The target is a MORN repeat protein from Paramecium, or possibly one domain of it.

Target sequence: MHGQGILEDFLNKTKYIGQFKDGQKDGEGIFKISDQQEIEGTFRNDQPSGKCKERICQVVVENLKKNLIETLEEGEYNNGIKTGVFSSITTSNDLIIQKTKYYENGQLIYEEEDDS

Starting nanobody, numbered sequentially along the chain: QVQLVESGGGLVQPGGSLRLSCVDSRSSSINYYRNWYRQAPGKERELVAALTNIGSTNYADSVKGRFTISRDNAKNTVYLQMRDLKPEDTAVYYCNLRNIFTGKPGPWGQGTQVTVSS

In silico complex, binder last:
Amino acid sequence: MHGQGILEDFLNKTKYIGQFKDGQKDGEGIFKISDQQEIEGTFRNDQPSGKCKERICQVVVENLKKNLIETLEEGEYNNGIKTGVFSSITTSNDLIIQKTKYYENGQLIYEEEDDS
Amino acid sequence: QVQLVESGGGLVQPGGSLRLSCVDSRSSSINYYRNWYRQAPGKERELVAALTNIGSTNYADSVKGRFTISRDNAKNTVYLQMRDLKPEDTAVYYCNLRNIFTGKPGPWGQGTQVTVSS
């Protein structure tokens, strides 16, 4: 498969919409990892590689109320592994928390909340 | 590659409960699902439940509302709580780490047998 396409994995319940090369995810695309998690950006050899945005949506029940928490992380991936500086924005109702995160070999080394 | 070891299987009556466990030393890995699979005699292995590093979950339709996947980070242990067990749940159950992006599973363990019979 080459060019624009859609790949659904019913075993793992994932979905990719984007560019393909030689049957692999390659180019710009959106990969839905689960109902709550997706990555959009540059893919190479089936993996995020280049600038990507990850969106994480979580529902937290507190005092019988459902609260949607959304985190958007943006930064560089290398062969599926986060590397370097990431910006992070978490939104919940009236609250916005911004962080700068530093990754090395996919491990979060340091994070700091941006000042308000 | 780390091979996960499953435990907690056994023989139960229909309607019964079991809790499966596997130790997972890769608590900080962000590129893997922590999955439970099962394989009944003469059938293909199927995904039962998946847990991502951020706590998102997916379940096979046949087990929704009856099975719960969870993780205890302090014990590096992944659980599958099974309730209201049915004869069709009889299978060998496997815990495995699966690469989120490539779909490549880690090495398979021996699994743990669950038998639901009256």

Everything said here about structures and binding comes from computational predictions, not from measurements.

The first step changed the nanobody's Asn53 to Gln in CDR2 and Phe101 to His in CDR3, yielding a binder predicted to grip the target less firmly than the starting design. Asn53 had only grazed the target's Gln37. Phe101 had nestled among the target's Phe31, Ile39, Gln47, Pro48 and Gly80, with a backbone hydrogen bond to Lys25. The variant could not be placed reliably. A smaller, more polar ring may suit that largely nonpolar site poorly, though either change could have been responsible.

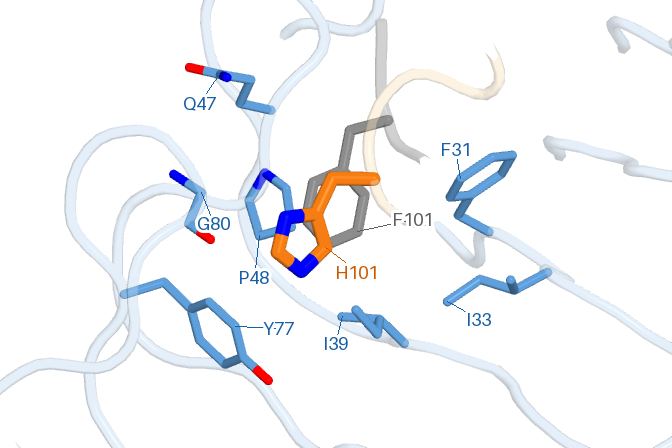
Phe101 to His near the target's Phe31, Ile39, Gln47 and Pro48, with the old side chain gray, the new one orange and target residues blue. Only one of the repeated predictions is pictured each time, with dashes for its possible hydrogen bonds; only those that persist from model to model count as bonds in the text.

The binder bearing Thr52 to Asp in CDR2 and Phe101 to Leu was predicted to underperform the best design so far, still the original, by a wide margin. Thr52 had made only glancing contact with the target's Ile33 and Gln37. Again no dependable binding position emerged. Leucine keeps the greasy character of phenylalanine but lacks its broad, flat face, which may have mattered.

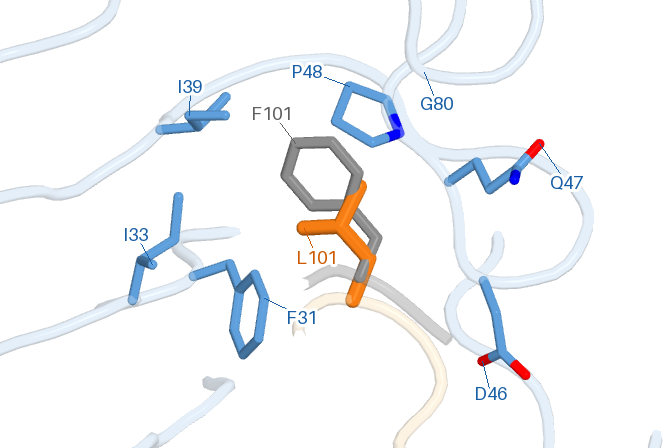
Phe101 to Leu, with the target's Phe31, Ile39, Gln47 and Pro48.

With Ser28 to Gly in CDR1 and Tyr59 to Lys in CDR2, the nanobody was computed to bind about as strongly as the best design so far, and neither change was kept. Ser28 had brushed the target's Gln107, and glycine brushed Gly106 as well. Lys59 lost the backbone hydrogen bond that Tyr59 had made to the target's Lys13. Both positions seemed peripheral.

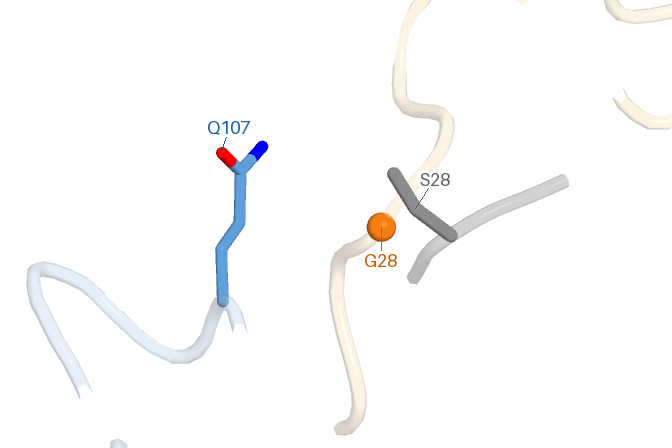
Ser28 to Gly beside the target's Gln107.

For the variant with Asn53 to Thr and Phe101 to Leu, predicted binding deteriorated sharply. Its position on the target was too uncertain to read new contacts from. Leu101 had now fared badly with different companion changes, which pointed to the missing ring more than to the light touch between Asn53 and the target's Gln37.

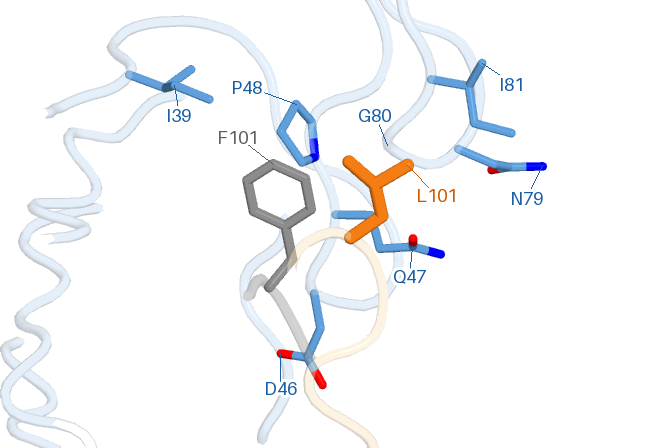
Phe101 to Leu, with the variant laid onto the earlier design's pose, near the target's Ile39, Gln47, Pro48 and Gly80.

Changing Gly103 to Arg in CDR3 gave a binder expected to grip about as firmly as the best design so far, so it was not adopted. Glycine had made no lasting contact, whereas arginine lay against the target's Asp9 and Asn12, forming a salt bridge to Asp9 and a hydrogen bond to Thr14. However, the nanobody shifted: its Tyr33 no longer rested on the target's Ile33, and its Arg98 let go of Asn12. The gains and losses plausibly cancelled.

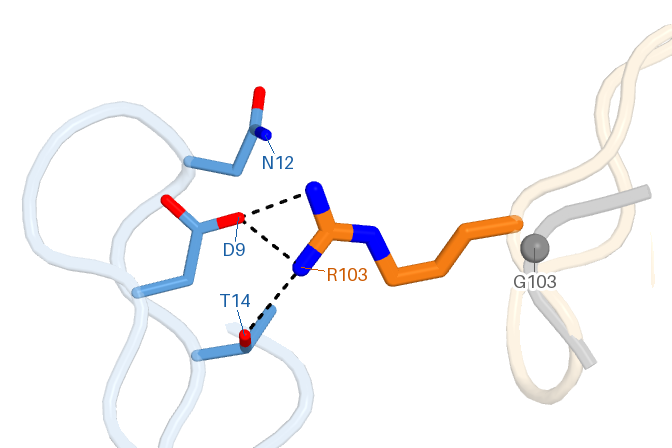
Gly103 to Arg, with the target's Asp9, Asn12 and Thr14.

The binder carrying Tyr33 to Phe in CDR1 and Pro105 to Asp in CDR3 far outperformed the best design so far in the predictions, and both changes were carried forward. Tyr33 had lain against the target's Thr14 and Ile33, hydrogen bonding to the backbone of Ile33. Phenylalanine gave up that bond but also reached Asn12. Position 105 had no persistent contact before or after.

Elsewhere, the binder's Arg98 traded its packing against the target's Asn12 for contact with Leu11 and a salt bridge to Asp9. The binder's Asn53 gained a hydrogen bond to Gln37, while Phe101 lost touch with Gly80. Removing the hydroxyl may have let the ring settle better, but an indirect effect of Asp105 on the loop was also possible.

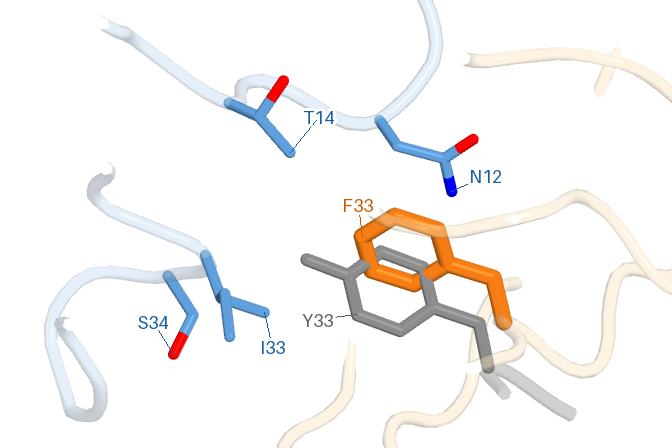
Tyr33 to Phe among the target's Asn12, Thr14, Ile33 and Ser34.

Next came Thr52 to Asp alone, which was modelled as binding more strongly than the best design so far and was kept. Threonine had skimmed the target's Gln37, and aspartate skimmed Ile33 and Ser34 too, while the binder's Asn53 lost its hydrogen bond to Gln37. These contacts did not explain the gain. The result did suggest that Leu101 had been the trouble in the second step, although the background had since changed.

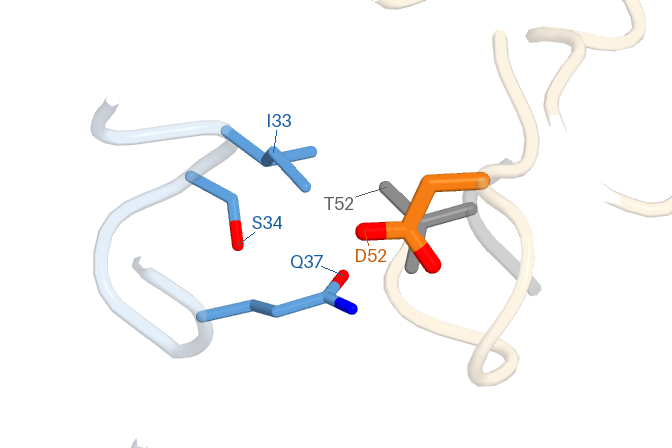
Thr52 to Asp near the target's Ile33, Ser34 and Gln37.

With Ile30 to Gln and Phe33 to Ile, both in CDR1, predicted binding fell steeply. Ile30 had leaned on the target's Ile81 and Gly106, and Phe33 on Asn12, Thr14 and Ile33. Neither replacement held a contact. The nanobody moved, its Asn35 losing a hydrogen bond to the target's Asn12 and its framework Tyr37 and Leu47 leaving Leu11. New contacts from the binder's Asn53 and Phe101 evidently did not compensate. A polar side chain at 30 and a shorter, branched one at 33 could each have cost packing.

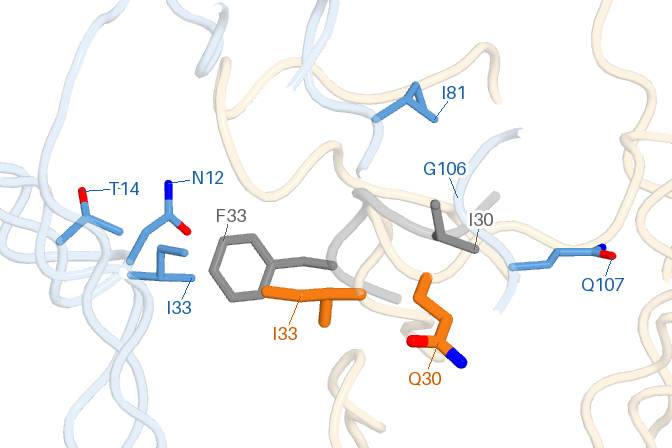
Phe33 to Ile and Ile30 to Gln, with the target's Asn12, Thr14, Ile33, Ile81 and Gly106.

Changing Phe33 back to Tyr, together with Asn58 to Arg in CDR2, yielded a binder predicted to grip far less firmly than the best design so far. Tyrosine only brushed the target residues that phenylalanine had pressed against, and Arg58 lost the asparagine's slight contact with the target's Lys13. The binder's Asn35, Tyr37 and Leu47 again lost their hold on Asn12 and Leu11. The hydroxyl may have hindered seating, or the new positive charge may have been unwelcome near Lys13.

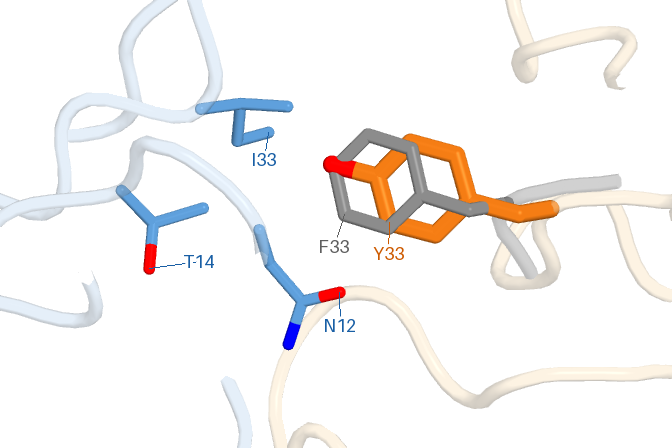
Phe33 to Tyr beside the target's Asn12, Thr14 and Ile33.

The binder with only Asn53 to His was computed to fall well short of the best design so far. Asparagine had hardly met the target's Gln37, whereas histidine formed a hydrogen bond with it. The contacts offered no explanation for the drop, a reminder that an extra hydrogen bond does not guarantee a better design.

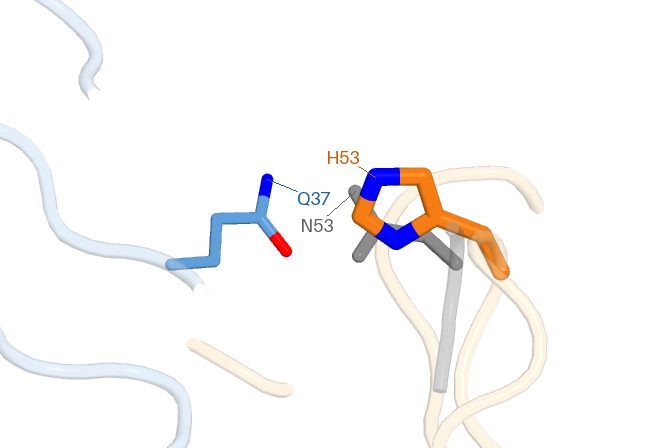
Asn53 to His next to the target's Gln37.

The variant with Arg98 to Ala in CDR3 was expected to bind much more weakly than the best design so far. Arginine had paired its charge with the target's Asp9 and rested against Leu11, and alanine could do neither. The binder's Asn35, Tyr37 and Ile100 also lost contacts with the target's Asn12, Leu11 and Phe31, respectively, although Asn58 gained a hydrogen bond to Lys13. As a lone change, this was good evidence that the long, positive side chain helped anchor the interface.

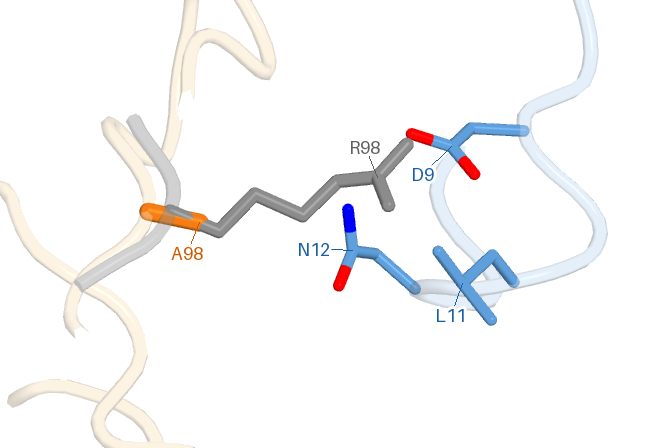
Arg98 to Ala, with the target's Asp9, Leu11 and Asn12.

For Phe33 to Leu combined with Phe101 to Met, modelled binding worsened greatly. One ring had covered the target's Asn12, Thr14 and Ile33, and the other had sat among Phe31, Ile39, Gln47 and Pro48. Without them, no trustworthy arrangement was found, suggesting that hydrophobicity alone was not enough at one or both sites.

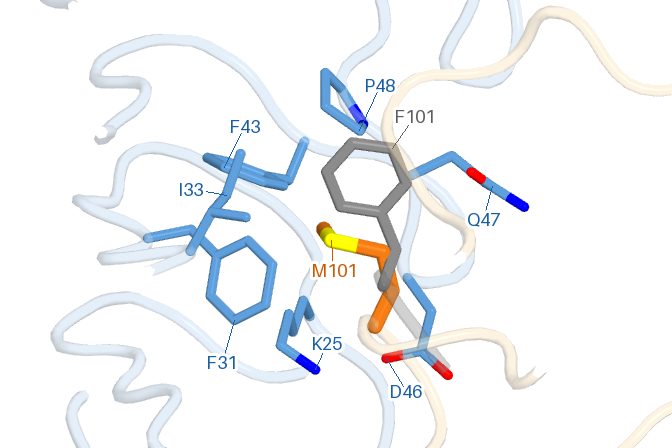
Phe101 to Met, with the target's Lys25, Phe31, Gln47 and Pro48.

Pairing Phe101 to Leu with Thr102 to Asp in CDR3 produced a binder with a far looser predicted grip than the best design so far. As with every Leu101 variant, its placement was uncertain. Thr102 had been just within reach of the target's Asp46, so aspartate there may have added charge repulsion to the loss of the ring.

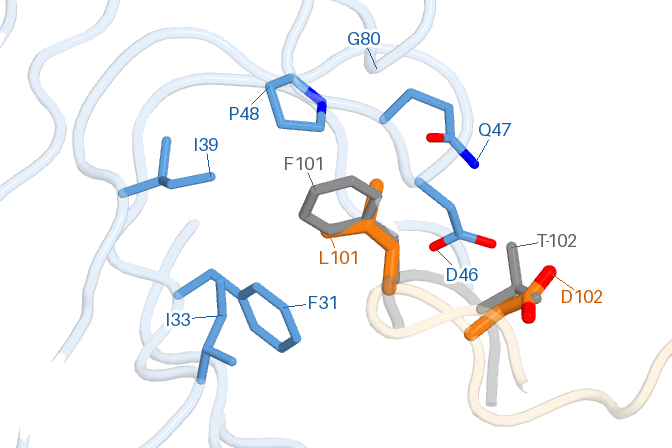
Phe101 to Leu and Thr102 to Asp, near the target's Phe31, Ile39, Asp46, Gln47 and Pro48.

The binder bearing Ser56 to Val in CDR2 and Gly103 to Arg was predicted to outperform the best design so far, and both changes were retained. Valine replaced the serine's hydrogen bond to the target's Gln36 with packing against the same residue. Where glycine had made no stable contact, Arg103 lay along the target's Leu7 and Asp9, though close to the like-charged Lys25. The binder's Phe33 lost contact with Ile33. Added packing may explain the gain. Arg103 alone had been neutral earlier, but in a different design with different contacts, so the credit could not be assigned.

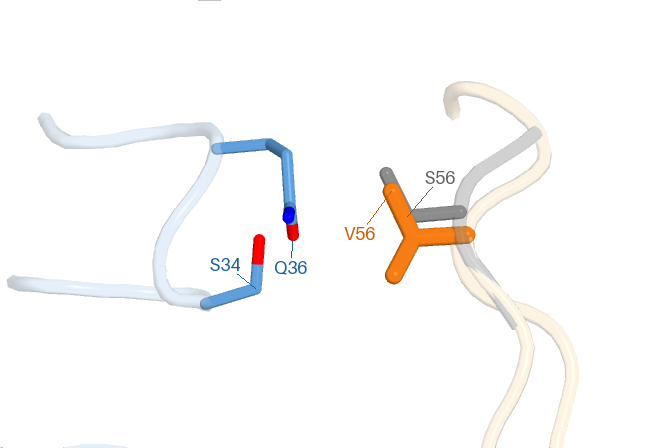
Ser56 to Val beside the target's Ser34 and Gln36.

With Asp52 to Ser and Asn58 to Glu, the nanobody was computed to bind far less strongly than the best design so far. Ser52 lost the aspartate's faint contacts with the target's Ile33, Ser34 and Gln37. Asn58 had rested against the target's Lys13, but glutamate formed no lasting contact despite its opposite charge. The binder shifted, pulling Phe33 and Asn35 off the target's Asn12, and Phe33 off Thr14 too, while Phe101 and Arg103 picked up Ile33.

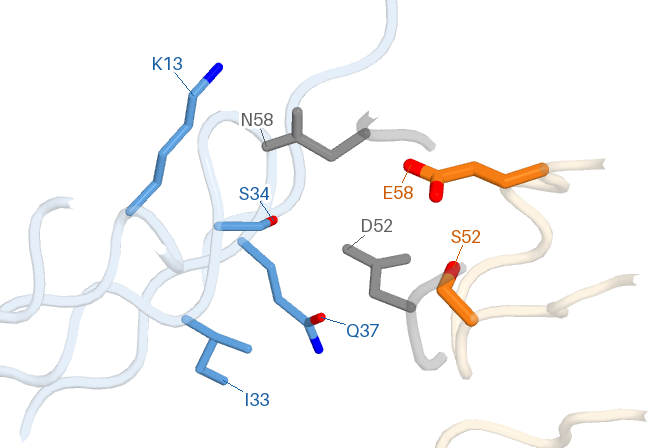
Asp52 to Ser and Asn58 to Glu, with the target's Lys13, Ile33, Ser34 and Gln37.

For Asn58 to Glu with Thr102 to Asn, predicted binding again deteriorated markedly. Glu58 once more failed to engage the target's Lys13, and Asn102 swapped the threonine's packing against Gln47 for a passing contact with Asp46. The nanobody moved, with the same losses at Phe33 and Asn35 as in the previous step. That made the shared Glu58 the likeliest cause, though it was never tested alone.

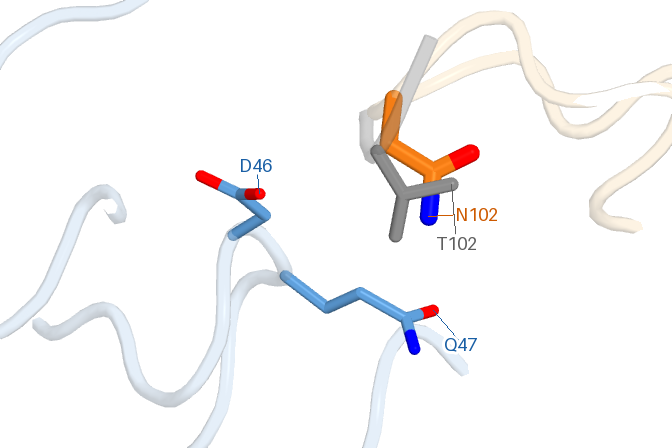
Thr102 to Asn near the target's Asp46 and Gln47.

Phe33 to Leu by itself yielded a binder expected to hold the target much less firmly than the best design so far. Leucine kept none of the ring's contact with the target's Asn12 and Thr14. The binder slid, its Phe101 gaining the target's Ile33 while its Asn35, Tyr37 and Leu47 came away from Asn12 and Leu11. The ring therefore seemed to steady that whole side of the interface.

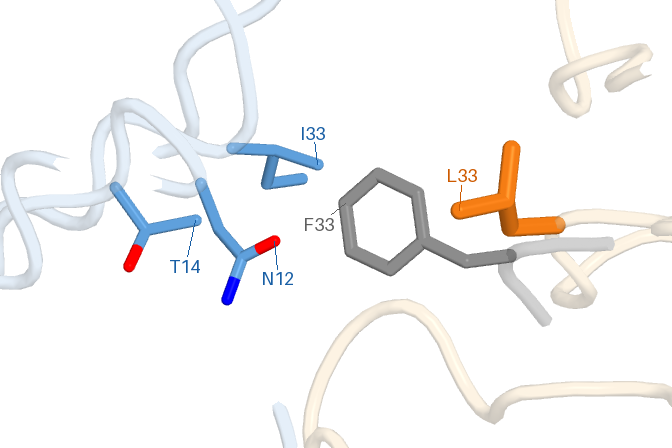
Phe33 to Leu, with the target's Asn12, Thr14 and Ile33.

The binder with Ile30 to Leu and Phe101 to Met greatly underperformed the best design so far in the predictions. Either residue at 30 only grazed the target's Gly106. Methionine preserved the backbone hydrogen bond to the target's Lys25 and the packing against Phe31, Gln47 and Pro48, but missed Ile39. The binder's Asn31 and Arg98 also lost hydrogen bonds to Gly80 and Asn12, outweighing, it seemed, any relief from Arg103 leaving Lys25. A flexible chain probably filled the site less well than a ring, though Leu30 may have contributed.

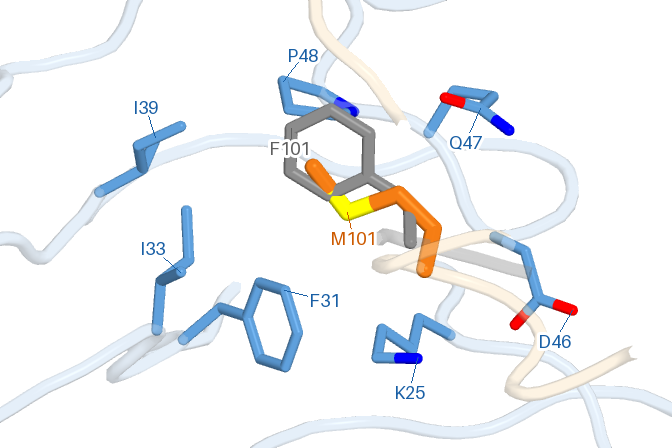
Phe101 to Met among the target's Lys25, Phe31, Ile39, Gln47 and Pro48.

The best design overall came from the fourteenth step and carried Tyr33 to Phe, Thr52 to Asp, Ser56 to Val, Gly103 to Arg and Pro105 to Asp. It was predicted to bind far better than the starting nanobody, with a confidently modelled interface.

Final sequence: QVQLVESGGGLVQPGGSLRLSCVDSRSSSINYFRNWYRQAPGKERELVAALDNIGVTNYADSVKGRFTISRDNAKNTVYLQMRDLKPEDTAVYYCNLRNIFTRKDGPWGQGTQVTVSS

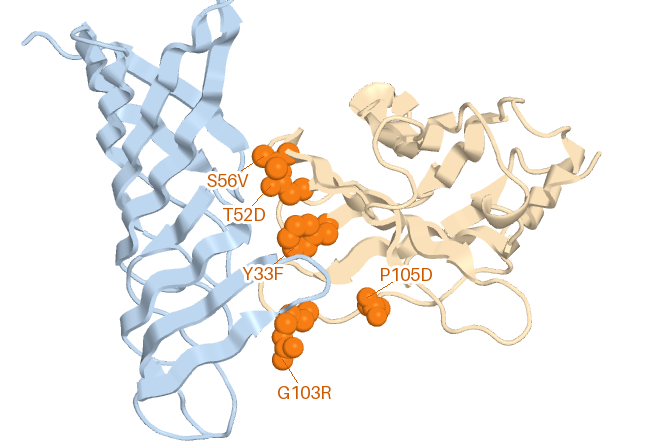
The whole final complex, with the target pale blue, the binder pale orange and the side chains that differ from the start as orange spheres.

For this target, the predictions favor a binder with phenylalanine at 33, against the target's Asn12 and Thr14, and at 101, among Phe31, Ile39, Gln47 and Pro48. They also favor arginine at 98, pairing with the target's Asp9 and contacting Leu11 and Asn12. The evidence is most direct for 33 and 98, since 101 was never changed alone. The binder's Asn35 on Asn12, and its Tyr37 and Leu47 on Leu11, appear worth preserving, as weaker variants repeatedly lost those contacts.

Around that core, the favored design has nonpolar Ile100 against the target's Phe31 and Ile33, Ile54 against Gln37 and Ile56, and Asn31 hydrogen bonded to the backbone of Gly80. Aspartate is preferred to threonine at 52, and Val56 with Arg103 is favored as a pair. The predictions argue against aliphatic side chains at 33 or 101, histidine at 53 or 101 and truncating Arg98. More tentatively, they disfavor tyrosine at 33 and a long, charged side chain of either sign at 58.